Interviewer: The binder covers a helical surface of prefoldin subunit beta from Methanosphaera, formed by the two ends of the target's chain.

The target sequence, possibly a single domain, is: MPQNIQEQLNQFQQVQQQAQSIAMQKQTLTLQINESKKALDELSKTADDQDVYKTAGPLLIKTTKTDSEADLKDSIEMLEIRQKTIEKQEKRITGKLEELQKNLQEAMSQMKQ

The starting 63-residue minibinder is: PSAEELKEALIAVIEKLLAQQAEALKSDGPGSLSAMVKEQSHLLKIAQKLFEEIKEAEKEENN

Folding the sequences together gives this model.
């Protein structure tokens, strides 16, 4: 029995947990970006003098269209930068998973002999 | 069961784990990834237990 199968299985589990964390972070970022873009789109349809409100925990706070547009654009820019970072991490973790799959296949081939 | 039967079971579990990983890498849905990781965690526990049982069976064969 190959001596490194247990080590390979432990590494696979560790990397798989990292992959799930990355996937969840990517989902959260995608939802936040879509929500912010939808808000910006709806805001573009309002008159400049209409009342605009933002949430602050349990509170609704009055603000302006101009301030809200600036805040949303800044938020989207920051979220998109983070999205690019998480996509790079996703590619890296996928490569690690492919390497571990190859290593496990080799270890199983030795065990079948 | 014999050490050889346990090794065959371990190979089957690892093959299922690898097949699920390949399928997960094709998926864009995070909900399906979460469900897949739970099943893979279960399969990994079974594989680790089978590994220990194989070690025990091999010790008895050497005695």
């Amino acid at each position: 029995m190959p001596q490194n199968i247990q080590e390979q299985l432990n590494q696979f589990q560790q990397v798989q947990q990292q992959a799930q964390s990355i996937a969840m972070q990517k989902q959260t970022l995608t939802l936040q970006i879509n929500e912010s873009k939808k808000a910006l789109d709806e805001l573009s349809k309002t008159a400049d003098d209409q009342d605009v409100y933002k949430t602050a925990g349990p509170l609704l706070i009055k603000t302006t269209k101009t301030d809200s547009e600036a805040d949303l654009k800044d938020s989207i820019e920051m979220l998109e930068i983070r999205q690019k970072t998480i996509e790079k991490q996703e590619k890296r973790i996928t490569g690690k998973l492919e390497e571990l799959q190859k290593n496990l296949q080799e270890a199983m081939s030795q065990m079948k002999q | 069961p014999s050490a050889e039967e346990l090794k065959e079971a371990l190979i089957a579990v690892i093959e299922k784990l690898l097949a699920q990983q390949a399928e997960a890498l094709k998926s864009d849905g995070p909900g399906s990834l979460s469900a897949m990781v739970k099943e893979q965690s279960h399969l990994l526990k079974i594989a680790q237990k089978l590994f220990e049982e194989i070690k025990e069976a091999e010790k008895e064969e050497n005695n």

What does that surface offer?

Designer: It mixes hydrophobic side chains with many glutamines. The binder's first helix lies against target F12, L97, L104, M108 and M111, while its second runs along the target from Q20 to M1. Every structure and outcome here is computed, and none comes from a binding measurement.

Interviewer: How does the candidate L17K/Q21L/Q48S/F51N fare?

Designer: It underperforms the start in silico. Originally, binder L17 and Q21 rest on target F12, Q48 hydrogen-bonds to target N10, and F51 covers target M1 and Q6. The candidate has no reliable pose, so the blame cannot be divided.

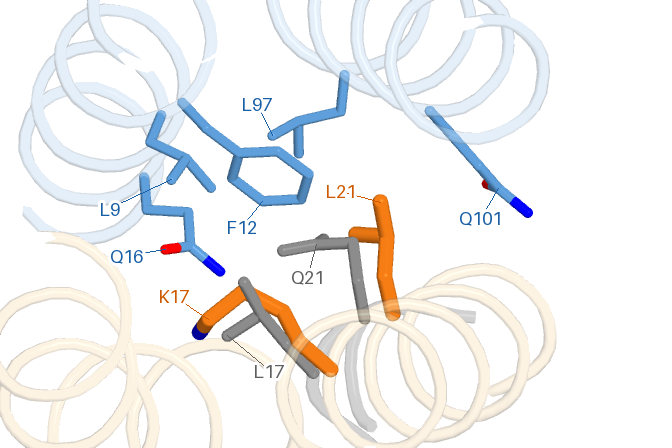
Q21L and L17K near target F12, Q16 and L97, with old side chains gray, new ones orange and target residues blue. Only one of the repeated predictions is pictured each time, with dashes for its possible hydrogen bonds; some don't hold up in repeat predictions, and the text doesn't count them.

Interviewer: What about L18F/P30A?

Designer: It draws level with the start. The ring at binder 18 keeps leucine's contacts with target Q101 and L104 and adds Q105, while A30 gives up proline's faint touch on target Q27. There seems to be room for a ring, without evident reward.

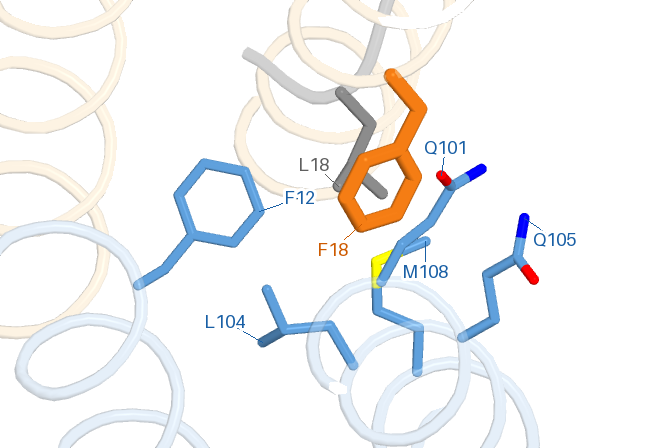
L18F beside target Q101, L104 and Q105.

Interviewer: And L10P/E15Q/L18M/S34K?

Designer: This candidate underperforms in silico. Its placement is uncertain, but it replaces binder L10, which sits on target M111, and removes the charge that pairs E15 with target K112. Proline may also disrupt the first helix.

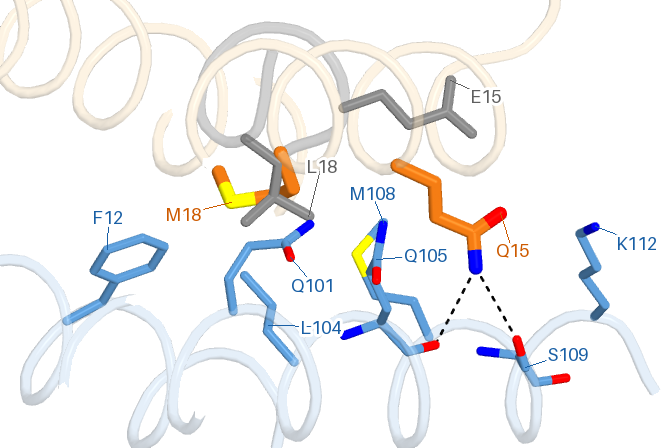
L18M and E15Q near target L104, M108 and K112.

Interviewer: What does S34D/E52N do?

Designer: The prediction hardly moves. Binder 34 has no stable target contact as serine or aspartate, and position 52 loses only a marginal one with target Q6, so little seems at stake.

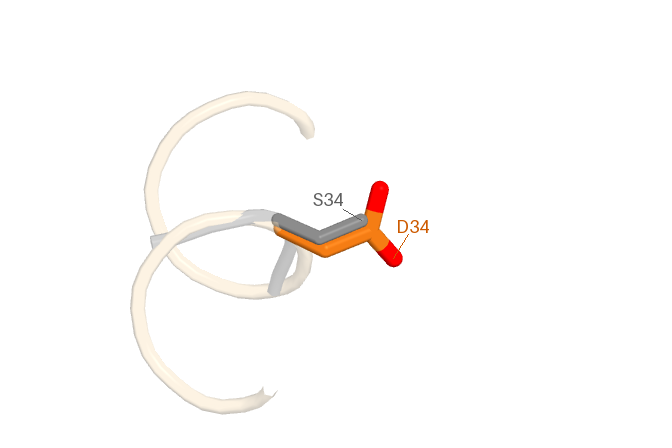
S34D, with the old binder laid onto the new pose and no target residue near enough to draw.

Interviewer: How about S34F/Q48E?

Designer: It comes out about even with the start, though with no trustworthy pose. I cannot tell whether binder E48 keeps glutamine's hydrogen bond to target N10, or whether F34 finds a partner.

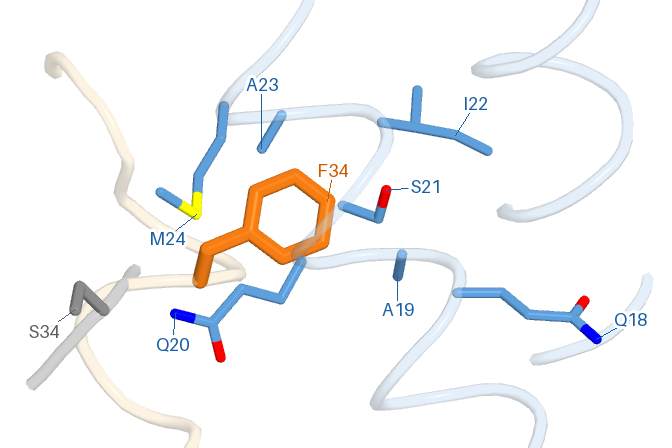
S34F, laid onto the earlier design's pose, near target A19, Q20 and A23.

Interviewer: What happens with E15P/A47T?

Designer: In silico, it underperforms. Binder E15 lies on target M108 and forms a salt bridge with K112, while A47 meets target L9. No convincing pose emerges. Proline lacks both the charge and the backbone hydrogen a helix needs, making it a plausible but unproven culprit.

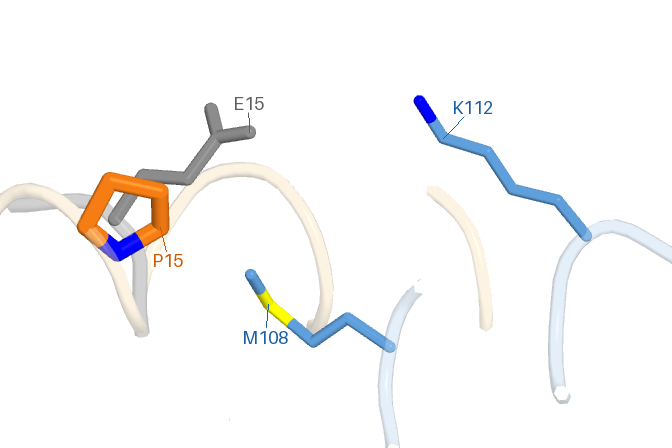
E15P beside target M108 and K112.

Interviewer: Where does L18Q/P30V land?

Designer: Alongside the start, which remains the running best. Binder Q18 loses target L104 but hydrogen-bonds to the backbone of Q101. V30 reaches target A19, A23 and E90, and binder L25 picks up target T94. Gains and losses may cancel.

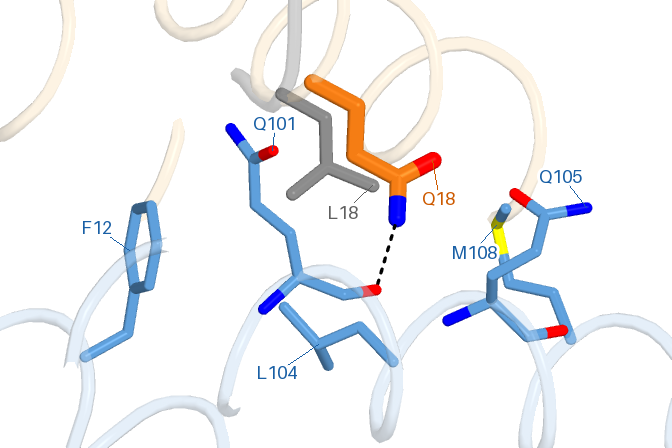
L18Q near target F12, Q101 and L104.

Interviewer: What comes of L33M/F51Y?

Designer: It outperforms the start in silico and becomes the running best. Binder L33 only grazes the target, whereas M33 settles against target Q20 with a backbone hydrogen bond. Y51 keeps target M1 and Q6 and adds I5, although binder L17 leaves target F12. Fuller packing at either substituted site could explain the gain.

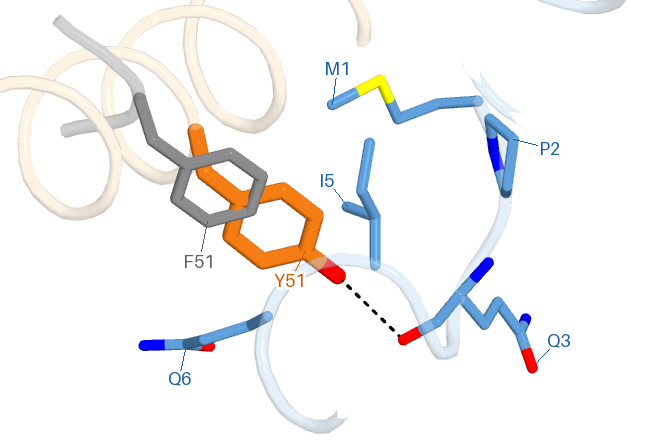
F51Y among target M1, I5 and Q6.

Interviewer: And L18T/Q40I/Q48S/Y51F on that background?

Designer: It underperforms the running best in silico, with no dependable pose. Threonine may be too short to span target F12, Q101 and L104 as binder L18 does, and serine may not reach target N10. Reverting Y51 could also cost the contact with target I5.

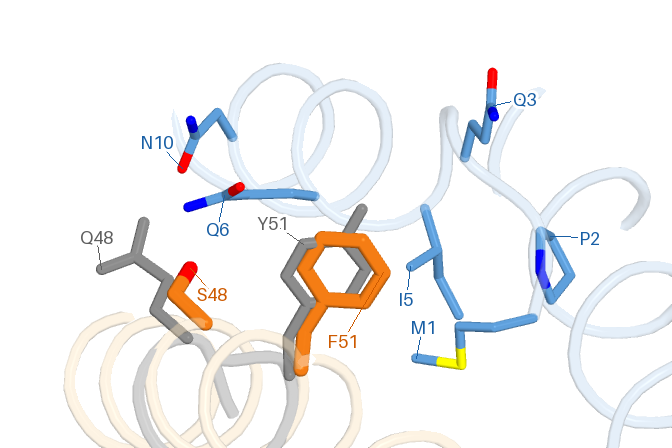
Y51F and Q48S, laid onto the earlier design's pose, near target M1, I5, Q6 and N10.

Interviewer: What is the result for G29D/Q40N?

Designer: It outperforms by a wide margin in silico, and both substitutions carry forward. Binder Q40 is by now only brushing target F12 and Q16, while the shorter N40 hydrogen-bonds to Q16. Binder P30 gains target A23, and S34 gains a hydrogen bond to target Q20, suggesting a better seated second helix. Loop position 29 has no lasting target contact either way, but could contribute by shaping the turn.

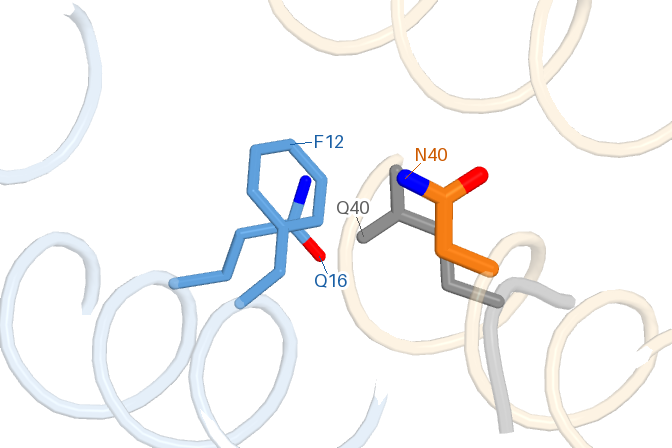
Q40N beside target F12 and Q16.

Interviewer: How does E15Y/P30K compare?

Designer: It underperforms badly in silico and cannot be placed with confidence. Tyrosine cannot reproduce binder E15's salt bridge with target K112, and a long, charged lysine may fit poorly where P30 meets target A23 and Q27.

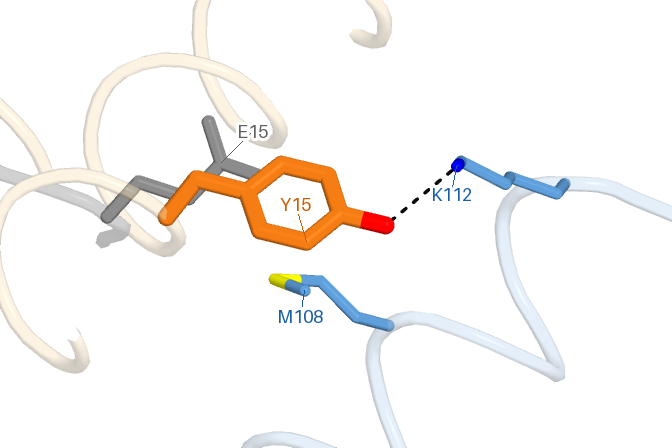
E15Y near target M108 and K112.

Interviewer: What of K7Y/Y51L?

Designer: It heavily underperforms the running best in silico. Binder Y7 sits more fully on target M111 than lysine does, but L51 trades target M1 and I5 for P2, keeping Q6. Binder I14 also loses target I5, and S34 its packing on target Q20, though K55 gains a hydrogen bond to target Q6. The target's tip may need the broad ring at 51.

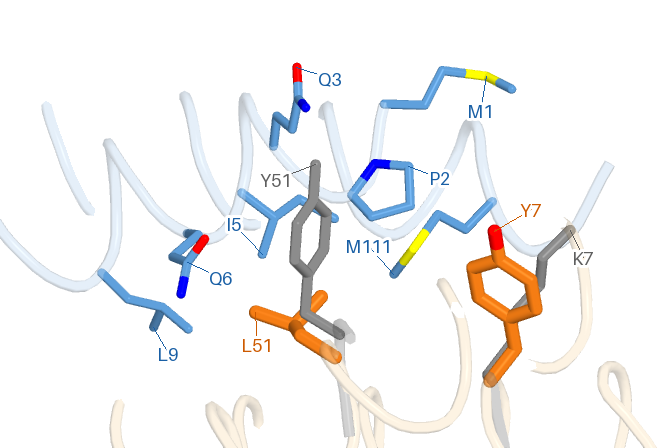
Y51L and K7Y near target M1, P2, I5, Q6 and M111.

Interviewer: And Q21K/L44D?

Designer: In silico it underperforms sharply, without a credible pose. Binder Q21 lies on target F12 and L97 and hydrogen-bonds to Q16, while L44 covers target L9 and Q13. Burying aspartate against a leucine is probably costly, though the substitutions are not separated here.

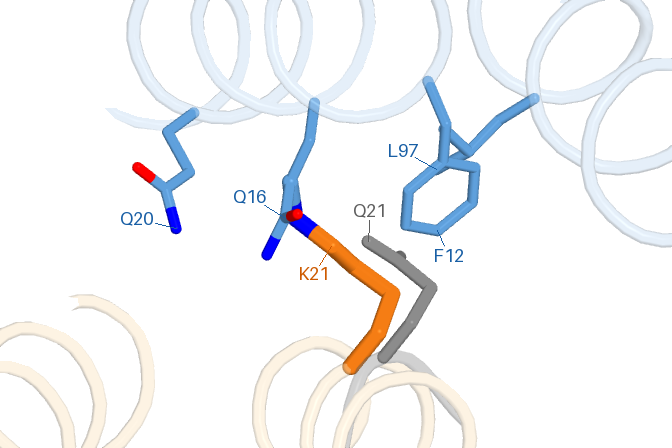
Q21K near target F12, Q16 and L97.

Interviewer: What does Q21M/S34K give?

Designer: A new running best, as it outperforms in silico. Binder M21 gives up the hydrogen bond to target Q16, keeps F12 and L97, and adds Q101. K34 rests on target Q20 without serine's hydrogen bond. Binder I14, L25 and L44 gain target L104, L97 and F12 respectively, so better hydrophobic packing may outweigh the lost bonds.

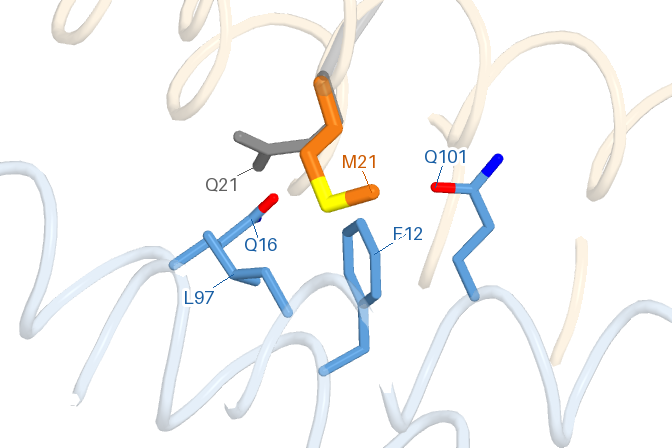
Q21M among target F12, L97 and Q101.

Interviewer: How does M21K/A22N/P30A/Q48K do?

Designer: It outperforms the running best in silico and takes its place. Binder K21 keeps methionine's contacts with target F12 and L97, while forming a salt bridge with E98 and a hydrogen bond to Q101. N22 also bonds to Q101, where alanine has no steady partner. A30 adds target M24, and K48 replaces a glancing touch on target Q6 with hydrogen bonds to N10 and Q13. Binder L25 loses target L97.

No substitution earns the credit alone. Still, lysine can suit position 21, which casts more suspicion on L44D in the earlier pair.

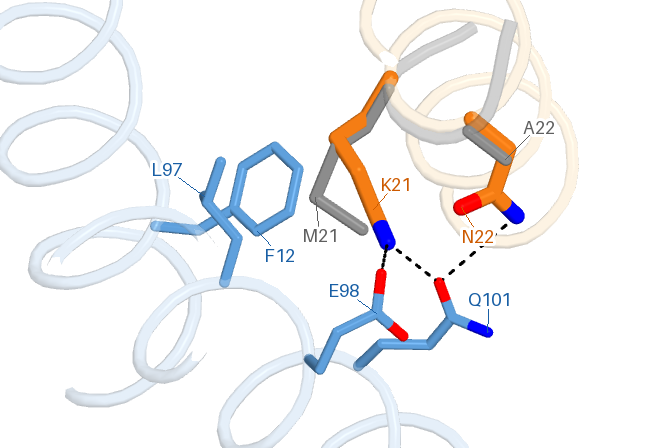
M21K and A22N near target F12, L97, E98 and Q101.

Interviewer: What about L10F/N40R/A47L/K48R?

Designer: It underperforms in silico. Binder F10 extends from target M111 to M1, I5 and L9, and L47 presses more closely on L9. R40 and R48 retain their predecessors' hydrogen bonds, with R40 also reaching target F12. However, binder L18 and K21 lose F12, and I14 loses target L104. The added bulk may push the first helix out of place.

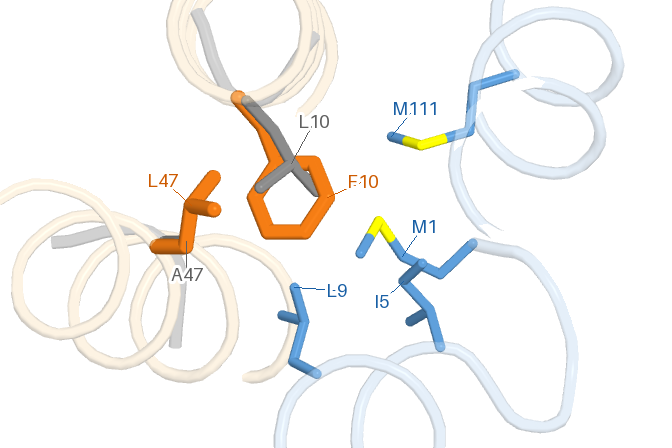
L10F and A47L near target M1, I5, L9 and M111.

Interviewer: And A3I/D28G?

Designer: It matches the running best without replacing it. Binder 3 stays clear of the target. Losing D28 removes both a salt bridge with target K26 and a likely repulsion from target E90, which may offset each other. New contacts of binder V37 with target Q17, and binder E58 with the backbone of target M1, bring no net gain.

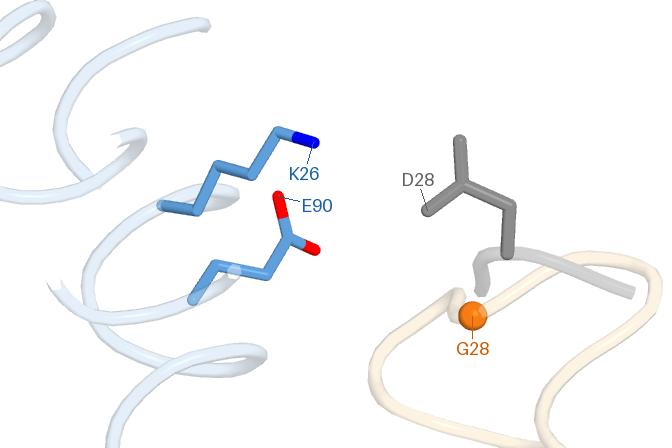
D28G near target K26 and E90.

Interviewer: How does E15Q/D28L/A47G/K48T turn out?

Designer: It underperforms severely in silico. Binder Q15 still rests on target M108, but L28 loses the salt bridge to target K26, G47 loses a light touch on target L9, and T48 lacks lysine's bonds to target N10 and Q13. Binder N22 also releases target Q101, and M33 leaves target A23. Since the previous candidate tolerates losing D28, I suspect the shortened side chain at 48, or glycine loosening the helix.

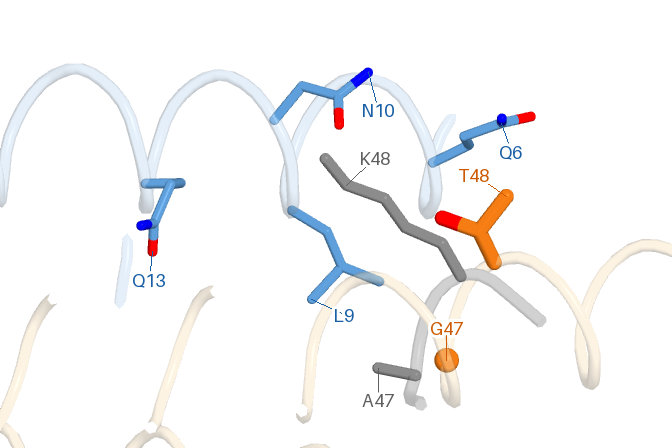
K48T and A47G near target L9, N10 and Q13.

Interviewer: Which design is best overall?

Designer: The one that adds M21K/A22N/P30A/Q48K. It far outperforms the start in silico, with a confidently predicted interface, and carries Q21K/A22N/G29D/P30A/L33M/S34K/Q40N/Q48K/F51Y relative to the starting sequence.

Its sequence is: PSAEELKEALIAVIEKLLAQKNEALKSDDAGSMKAMVKENSHLLKIAKKLYEEIKEAEKEENN

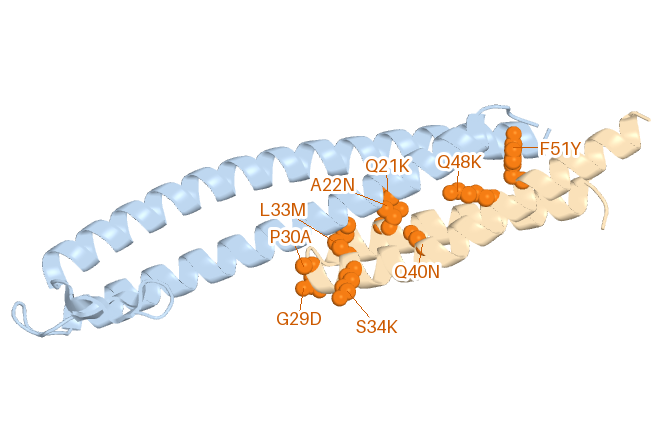
The whole final complex, with the target pale blue, the binder pale orange and side chains that differ from the start as orange spheres.

Interviewer: So what does this target want from a binder?

Designer: The predictions favor a hydrophobic strip on the first helix, with binder L10, I11 and I14 against target L104, M108 and M111. L18 covers target F12 and Q101, though phenylalanine and glutamine are tolerated there in the starting background. Position 21 suits a long side chain that lies over target F12 and L97. Lysine also reaches target E98 and, alongside binder N22, bonds to Q101.

On the second helix, they favor a compact residue at 30 against target A23, methionine at 33 over target A19 and A23, and lysine at 34 along target Q20. Binder N40 supplies a hydrogen bond to target Q16, L44 covers target L9, and a long donor such as K48 reaches target N10 and Q13. Tyrosine at 51 covers target M1, I5 and Q6.

The things to avoid appear to be proline within the first helix, a negative charge at 44, short side chains at 48, a non-aromatic residue at 51, and several bulky additions at once around target L9 and F12. These preferences are inferred from substitutions made in groups, and whether any of the designs really binds is unknown.